# Designing a minibinder for a Hexamitinae PPPDE protein

The target is a PPPDE peptidase domain-containing protein from Hexamitinae.

Target sequence, possibly a single domain: MPLPPYSMTWTVIPCLSHVVPFVGHMAIVDSTGLQYDFGGTNYVHQSRSETIFGEPCRYYQFNLTEEQKEKWDITINKWVREFEHQPYNFCSNNCHDFVVKILNEIGVDGKTNQSVPYLVAKYRFKMTKMKNFCC

Starting binder: SLRERVIELLYHPKSVDLTPEGDTTARLVITDEQGRVLEVTLPVTPMERELAKMASSPTMKAMLATYIVARYEAN

Predicted complex (target, then binder):
């Protein structure tokens, strides 16, 4: 089943998600259903079905304006290029930082400077379970 | 709601402290860059209590705090 366009996905991180259940691996889906996740040094993973930790089990489809939709794919590709050659750091430069840079530049929900904790806390409770990839 | 207030302060957080108090509770203190402060004492499970002692980064403390608050309000 194709991933919802203009969305953020969430995937279980082994061990960590069992200890902190609402913290997981986050990714961004472009207008065509292509998913992008930063989960390793010098690499932004791209797939129509899975992240580096497997298939996502939750998603949130953003309510974007037409202007935001027009900028969505370009902004994703900008930050793919910015992150592609950066070292991954679990505490300071991780998958959440990639997502938050994109959302802040677009101005999703009028927020241009949200923090990683805000991103996680706000959206994790709004996410929909994916039937095809239940976790 | 308490969860919504926690989320609001996490927008531009200045500090997040989650400190066990005795065996069954922890004190949550969040200060944001606007000077707002939230302080609350919440029941915690034994796992959450140990995680609060182990959490070393402000981001991990914030995520754990949000989880504890969400669980508290669901009950």
């Amino acid at each position: 089943m194709p991933l919802p366009p203009y969305s953020m996905t969430w995937t279980v991180i082994p061990c960590l998600s069992h200890v902190v259940p609402f913290v997981g691996h986050m990714a961004i889906v472009d207008s065509t259903g292509l998913q992008y996740d930063f989960g390793g040094t010098n690499y932004v993973h791209q797939s129509r079905s899975e992240t580096i930790f497997g298939e996502p089990c939750r998603y949130y489809q953003f309510n974007l304006t037409e202007e935001q939709k027009e900028k969505w794919d370009i902004t994703i590709n900008k930050w793919v290029r910015e992150f592609e050659h950066q070292p991954y750091n679990f505490c300071s430069n991780n998958c959440h930082d990639f997502v938050v840079k994109i959302l802040n530049e677009i101005g999703v929900d009028g927020k241009t400077n949200q923090s990683v904790p805000y991103l996680v806390a706000k959206y994790r409770f709004k996410m929909t379970k994916m039937k095809n990839f239940c976790c | 709601s308490l969860r919504e207030r926690v989320i609001e302060l996490l927008y531009h957080p200045k500090s997040v402290d989650l400190t066990p108090e005795g065996d069954t509770t922890a004190r949550l203190v969040i200060t944001d860059e606007q000077g707002r402060v939230l302080e609350v004492t919440l029941p915690v499970t034994p796992m959450e209590r140990e995680l609060a002692k182990m959490a070393s980064s402000p981001t991990m403390k914030a995520m754990l705090a949000t989880y504890i608050v969400a669980r508290y309000e669901a009950n």

The structures and binding effects described here may be plausible, but all are computed rather than measured.

## Mutant 1

What does Arg3Leu/Gln34Asp/Ala55Val/Ala70Met do to the starting binder?

Predicted affinity is higher, and this mutant becomes the parent, the design on which further replacements are made. In helix 3, Met70 keeps alanine's contact with target Phe125 and offers it more nonpolar surface, while Leu3 gives up arginine's contact with that ring. In the loops, Val55 now grazes target Val20, and position 34 stays out of the interface. No single replacement can take the credit.

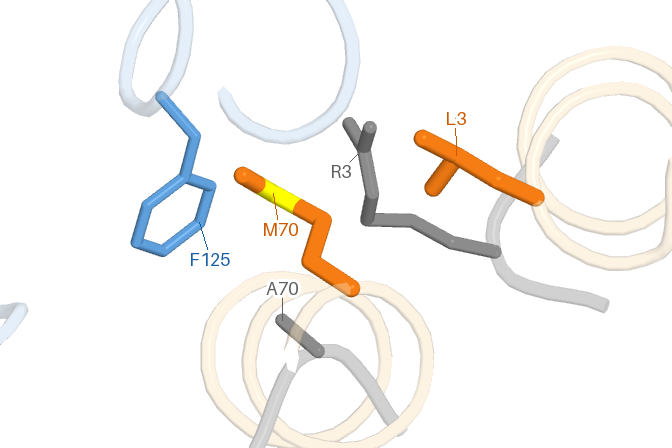
Ala70Met and Arg3Leu with target Phe125, showing old side chains in gray, new ones in orange and the target in blue. Dashes in these pictures mark polar contacts in a single prediction; the text follows the consensus of the predictions, so the two can differ.

## Mutant 2

How does His12Asn/Leu51Ile/Thr59Glu/Met70Glu compare with the new parent?

It is computed to be strongly unfavorable, and no reliable complex emerges. The parent's His12 hydrogen-bonds to target Asn113, while Leu51 meets target Val20, Thr59 meets target Val116 and Val120, and Met70 meets target Phe125. Placing two carboxylates against nonpolar surface may explain part of the loss.

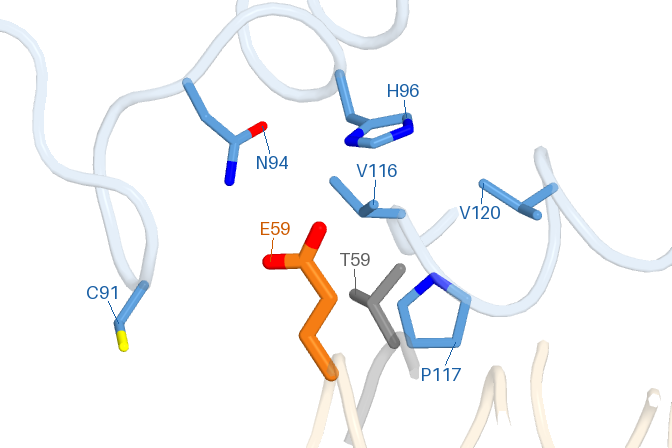
Thr59Glu with target Cys91, Asn94, His96, Val116, Pro117 and Val120.

## Mutant 3

What follows from Tyr11Leu/Pro13Val/Leu18Ile/Met63Gln?

Predicted affinity is much lower, with the binder's placement uncertain. In the parent, Tyr11 of helix 1 lies against target Lys111, Asn113, Gln114 and Tyr118 and hydrogen-bonds to Asn113 and Ser115. Binder Met63, in helix 3, sits among target Phe22, Val23, Val120 and Phe125. Losing the aromatic ring or making position 63 polar could each be costly.

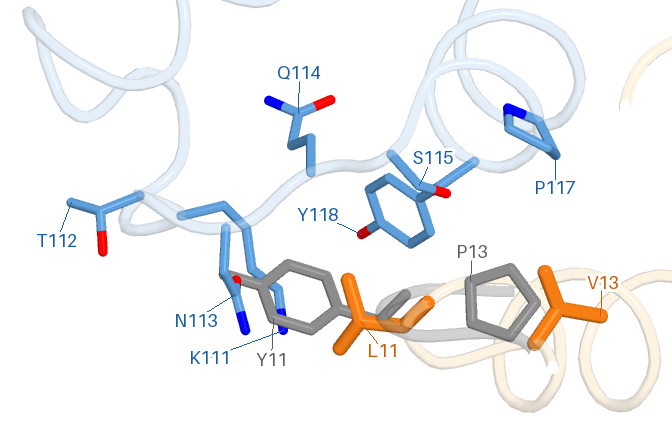
Tyr11Leu and Pro13Val with target Lys111 to Ser115, Pro117 and Tyr118.

## Mutant 4

How does helix 3 respond to Met63Tyr/Tyr67Phe?

The pair is computed to be very unfavorable and yields no trustworthy pose. Both original residues touch target Phe22 and Phe125. Position 67 loses only a hydroxyl, so the likelier cause is the rigid ring replacing flexible Met63, although neither change is tested alone.

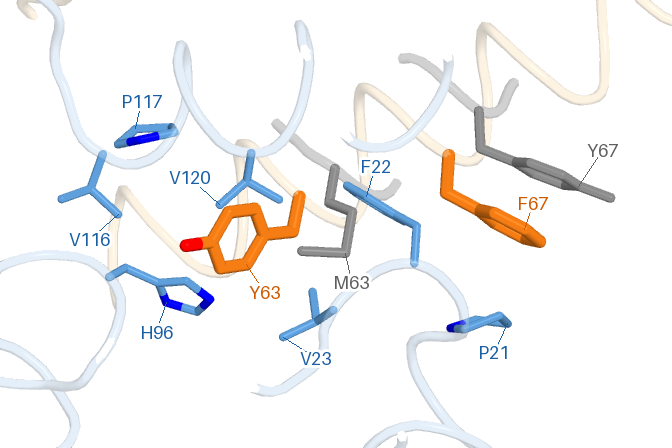
Met63Tyr and Tyr67Phe with target residues including Pro21, Phe22, Val23 and Val120.

## Mutant 5

What happens with Glu4Asp/Tyr11Pro in helix 1?

The mutant has far lower predicted affinity and cannot be placed with confidence. Binder Glu4 has no lasting target contact, which points toward position 11. Proline removes the tyrosine ring and the backbone NH, and may also distort the helix.

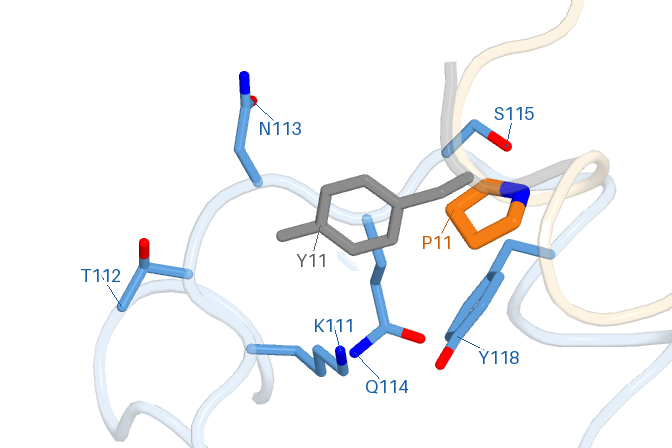
Tyr11Pro laid onto the parent's pose, with target Lys111 to Ser115 and Tyr118.

## Mutant 6

Where does Tyr11Asn/Pro13Tyr/Leu51Ile/Leu64Ala leave the binder?

Predicted affinity is lower. Asn11 hydrogen-bonds to target Asn113 and Ser115 and still meets Tyr118, but lacks tyrosine's packing against Lys111 and Gln114. Binder His12 also loses its bond to the target Asn113 backbone. The other replaced positions keep their partners, with Ile51 adding target Phe22, so the cost may lie around position 11.

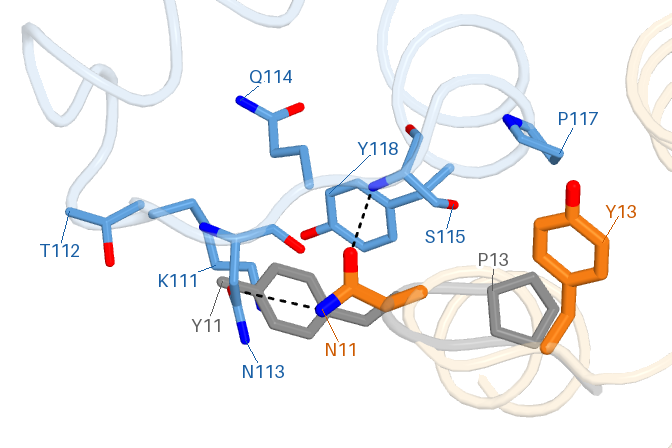
Tyr11Asn and Pro13Tyr with target Lys111 to Ser115, Pro117 and Tyr118.

## Mutant 7

What is the effect of Pro13Asn/Leu51Met/Pro58Ile/Leu64Phe?

The combination is computed to be strongly unfavorable. Binder Pro13 rests on target Ser115 and Pro117, whereas Asn13 only brushes Ser115. Position 51 shifts from target Val20 to Val19, position 64 leaves target Phe22, and position 58 still only skims target Pro117. Binder Tyr11 loses its hydrogen bonds to target Ser115, suggesting that the whole binder sits differently.

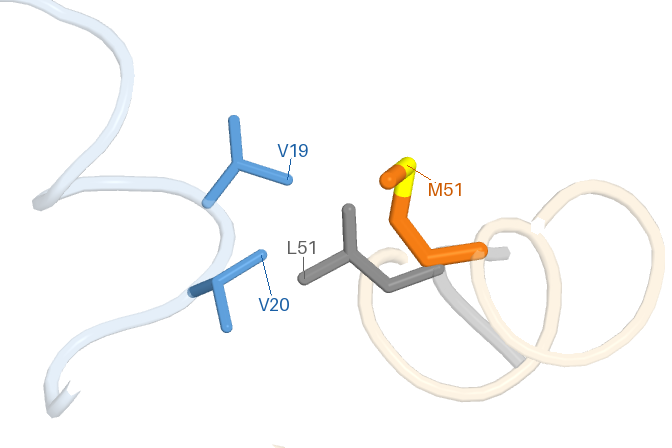
Leu51Met with target Val19 and Val20, the parent laid onto the mutant's pose.

## Mutant 8

How does Glu4Asp/His12Asp/Met63Glu/Met70Glu fare?

Its predicted affinity is much lower, and there is no dependable structure to inspect. Both binder methionines cover hydrophobic target residues in the parent, including Phe125, where glutamates would probably shed water without gaining a partner. Asp12 may also forfeit histidine's bonds to target Asn113.

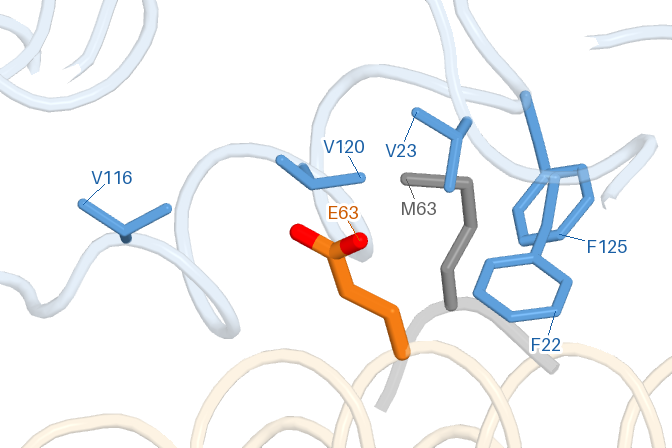
Met63Glu with target Phe22, Val23, Val116, Val120 and Phe125.

## Mutant 9

What comes of Tyr11Asn/Pro13Tyr/Pro58Ala/Met63Phe?

This set is computed to be highly unfavorable, leaving the binding mode unresolved. Mutant 6 shares the first two replacements and suffers less. Since binder Pro58 hardly reaches target Pro117, a poorly fitting ring at position 63 is a reasonable suspect, though the two mutants differ elsewhere too.

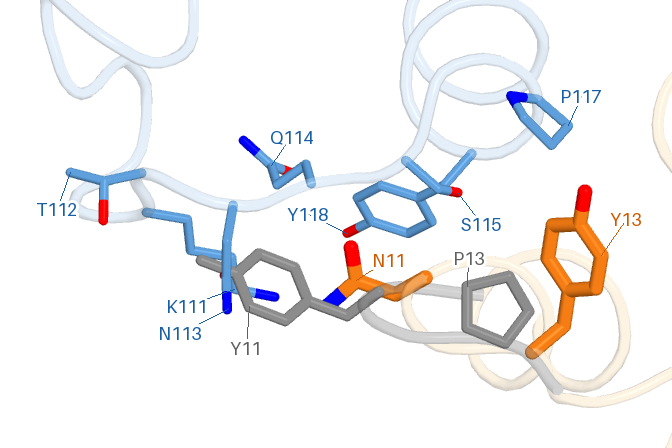
Tyr11Asn and Pro13Tyr beside target Lys111 to Ser115, Pro117 and Tyr118.

## Mutant 10

What does Tyr11Leu do on its own?

Predicted affinity is far lower. Leucine keeps only the contact with target Tyr118, losing the packing on Lys111, Asn113 and Gln114 and the hydrogen bonds to Asn113 and Ser115. Nearby, binder His12 loses its bond to the target Asn113 backbone, and Pro13 leaves target Pro117. Hydrophobicity alone seems insufficient here: this polar target loop appears to suit a broad ring that can also hydrogen-bond.

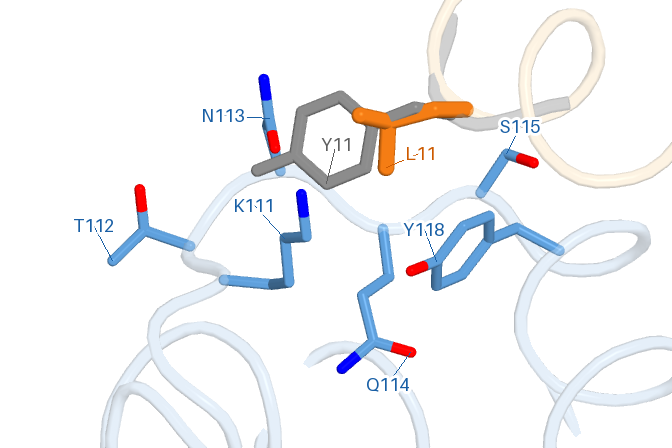
Tyr11Leu with target Lys111 to Ser115 and Tyr118.

## Mutant 11

How does Ile7Met/Tyr67Leu affect the design?

The pair is computed to be favorable, and both replacements enter the parent. In helix 1, Ile7 touches only target Tyr118, while the longer Met7 also reaches Ala121 and Lys122. Leu67 retains tyrosine's contacts with target Phe22 and Phe125, and binder Leu10 slips off target Pro117. Methionine's reach may explain the gain, but its effect cannot be separated from that of Leu67.

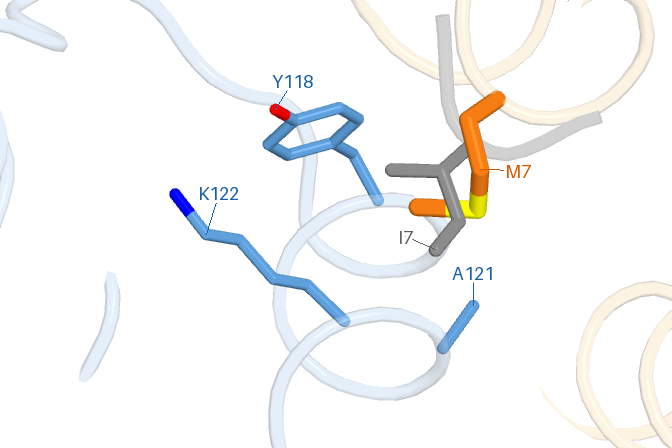
Ile7Met with target Tyr118, Ala121 and Lys122.

## Mutant 12

What about Ala74Glu, near the end of helix 3?

Predicted affinity is essentially unchanged, so the parent keeps Ala74. Neither side chain makes a persistent target contact, and the added charge presumably stays in water.

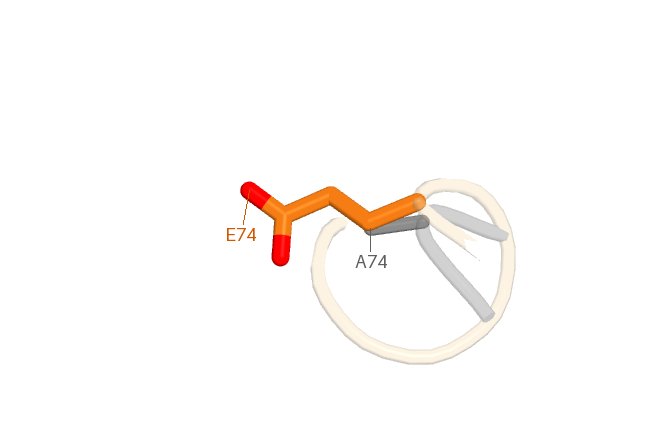
Ala74Glu, with no target residue near enough to draw.

## Mutant 13

How does the binder take Tyr11Leu/His12Asp/Thr66Ser/Leu67Trp?

Much lower predicted affinity results, without a credible bound pose. Tyr11Leu is already costly alone, and Asp12 may further weaken the hold on target Asn113. In the parent, Thr66 and Leu67 both touch target Phe125, but the effect of replacing them cannot be distinguished.

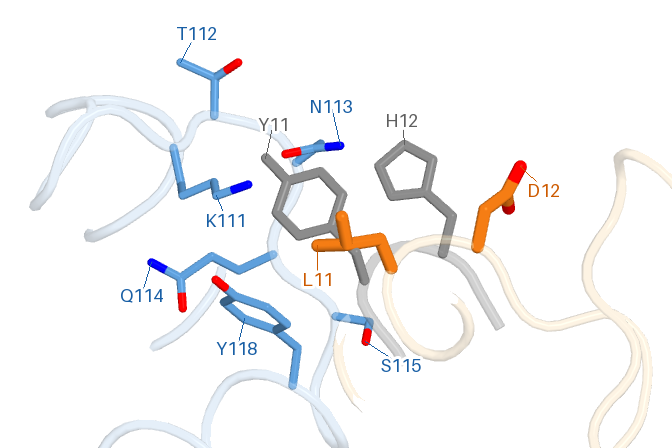
Tyr11Leu and His12Asp with target Lys111 to Ser115 and Tyr118.

## Mutant 14

What does Pro58Ile do on its own?

It is computed to be strongly favorable and is carried into the parent. Early in helix 3, proline only skims target Pro117, whereas isoleucine packs against it. The branched nonpolar side chain probably fills that space better, though one contact may not explain so large a gain. The same replacement appears in mutant 7, showing that an unfavorable combination can contain a change that helps in another setting.

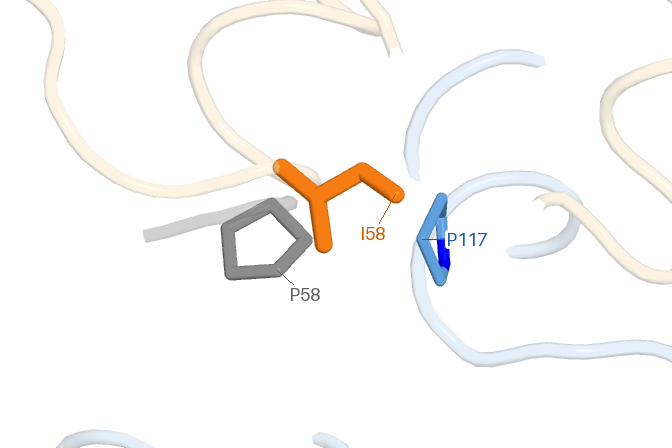
Pro58Ile with target Pro117.

## Mutant 15

Where does Val55Phe/Met70Arg lead?

Predicted affinity is much lower. In its loop, Phe55 packs against target Val20 and Phe22, which valine only brushes, and Arg70 still meets target Phe125. Binder Met54 loses target Val19, while Thr59 gains target Val116. These contacts do not readily explain the loss; crowding at position 55 or charge beside the target's ring might contribute.

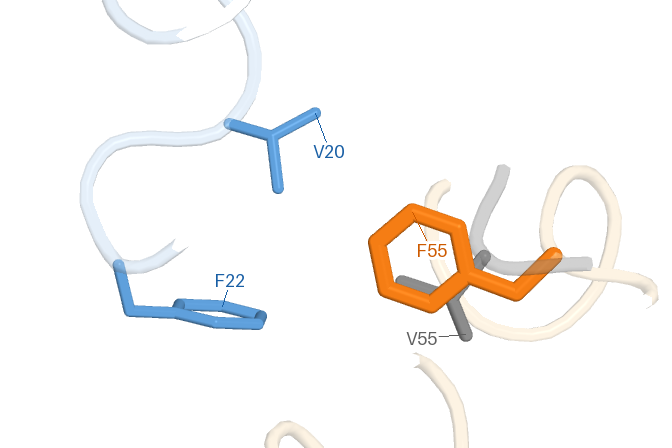
Val55Phe with target Val20 and Phe22.

## Mutant 16

What is the result of Met7Arg?

The replacement is computed to be unfavorable. Methionine's packing on target Tyr118, Ala121 and Lys122 disappears, and arginine sits close to target Lys126. Lost nonpolar contact and repulsion between positive charges are both likely contributors.

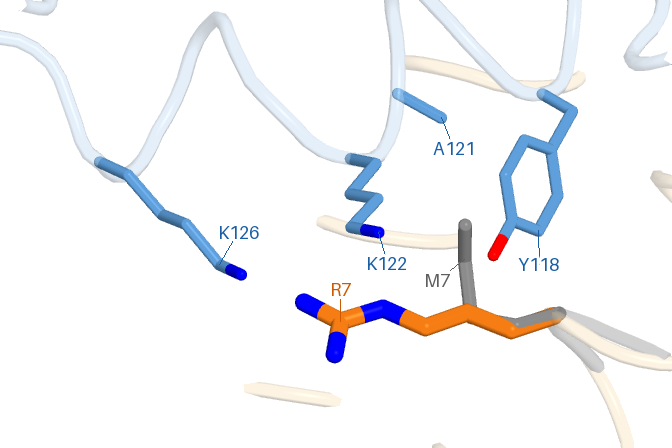
Met7Arg with target Tyr118, Ala121, Lys122 and Lys126.

## Mutant 17

How does Leu10Ala/Tyr11Leu/Thr59Ile/Ala62Thr compare with the parent?

It has far lower predicted affinity. Ala10 and Thr62 preserve the earlier contacts, and Ile59 adds target Val116. Leu11, however, touches only target Asn113 and Tyr118 and forms no hydrogen bonds to the target, while binder His12 loses part of its hold on Asn113. The resemblance to mutant 10 suggests that losing tyrosine is again the main cost.

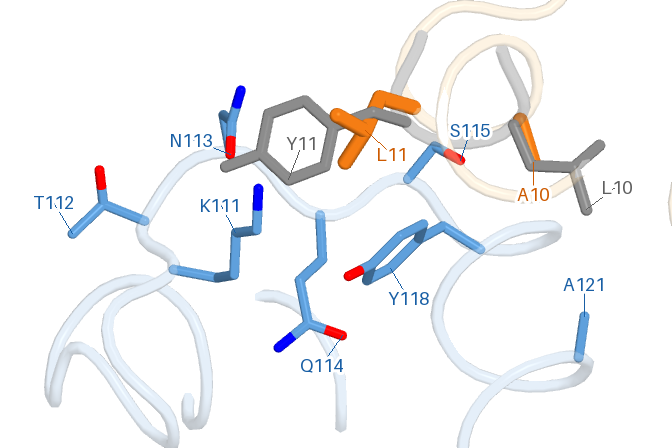
Tyr11Leu and Leu10Ala with target Lys111 to Ser115, Tyr118 and Ala121.

## Mutant 18

What happens with His12Met/Met63Ile?

Together they are computed to be very unfavorable. Met12 only grazes target Asn113, without histidine's two hydrogen bonds, and binder Tyr11 loses its own bond to that residue. Ile63 keeps target Phe22 and Val120 but trades Val23 and Arg124 for Ala121 and Phe125. The broken polar network, the altered packing or both could be responsible.

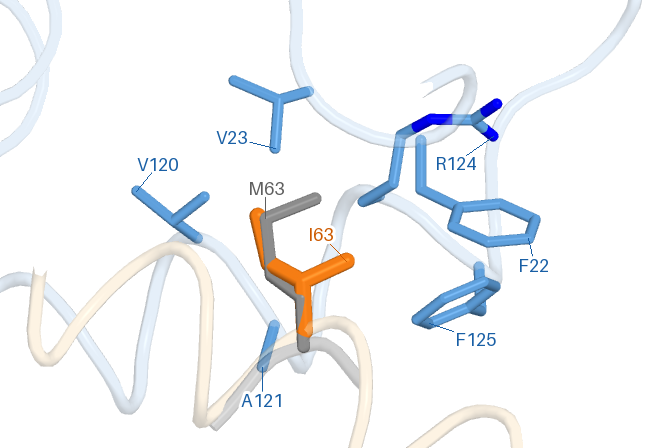
Met63Ile with target Phe22, Val23, Val120, Ala121, Arg124 and Phe125.

## What does this target want from a binder?

The best design is mutant 14, with much higher predicted affinity than the start and a confidently modelled interface. It carries Arg3Leu/Ile7Met/Gln34Asp/Ala55Val/Pro58Ile/Tyr67Leu/Ala70Met.

Final binder: SLLERVMELLYHPKSVDLTPEGDTTARLVITDEDGRVLEVTLPVTPMERELAKMVSSITMKAMLATLIVMRYEAN

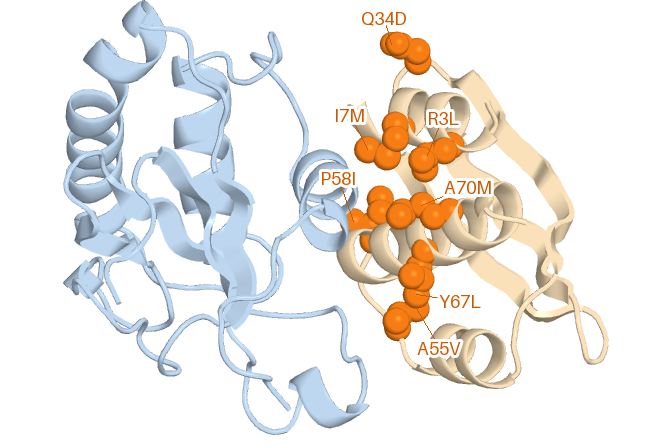
The final complex, with the target in pale blue, the binder in pale orange and side chains that differ from the start as orange spheres.

The predictions favor a hydrogen-bonded anchor on the target loop from Lys111 to Ser115, formed by the binder's Leu10 backbone, Tyr11 and His12. Tyrosine has direct support from a single replacement, while the case for histidine rests on its contacts and on combined changes.

Beside that anchor, they favor nonpolar packing. Binder Ile58 against target Pro117 is the clearest gain, and Met7 suits target Tyr118, Ala121 and Lys122. Along helix 3, flexible Met63 fits among target Phe22, Val23 and Val120, while Leu67 and Met70 cover target Phe125. Every mutant that replaces Met63 has much lower predicted affinity, though each also carries other changes.

The predictions argue against leucine at binder position 11 and arginine at position 7. Less directly, they discourage charges at positions 59, 63 and 70, and aromatic rings at position 63. An added charge appears tolerated away from the interface, as at position 74.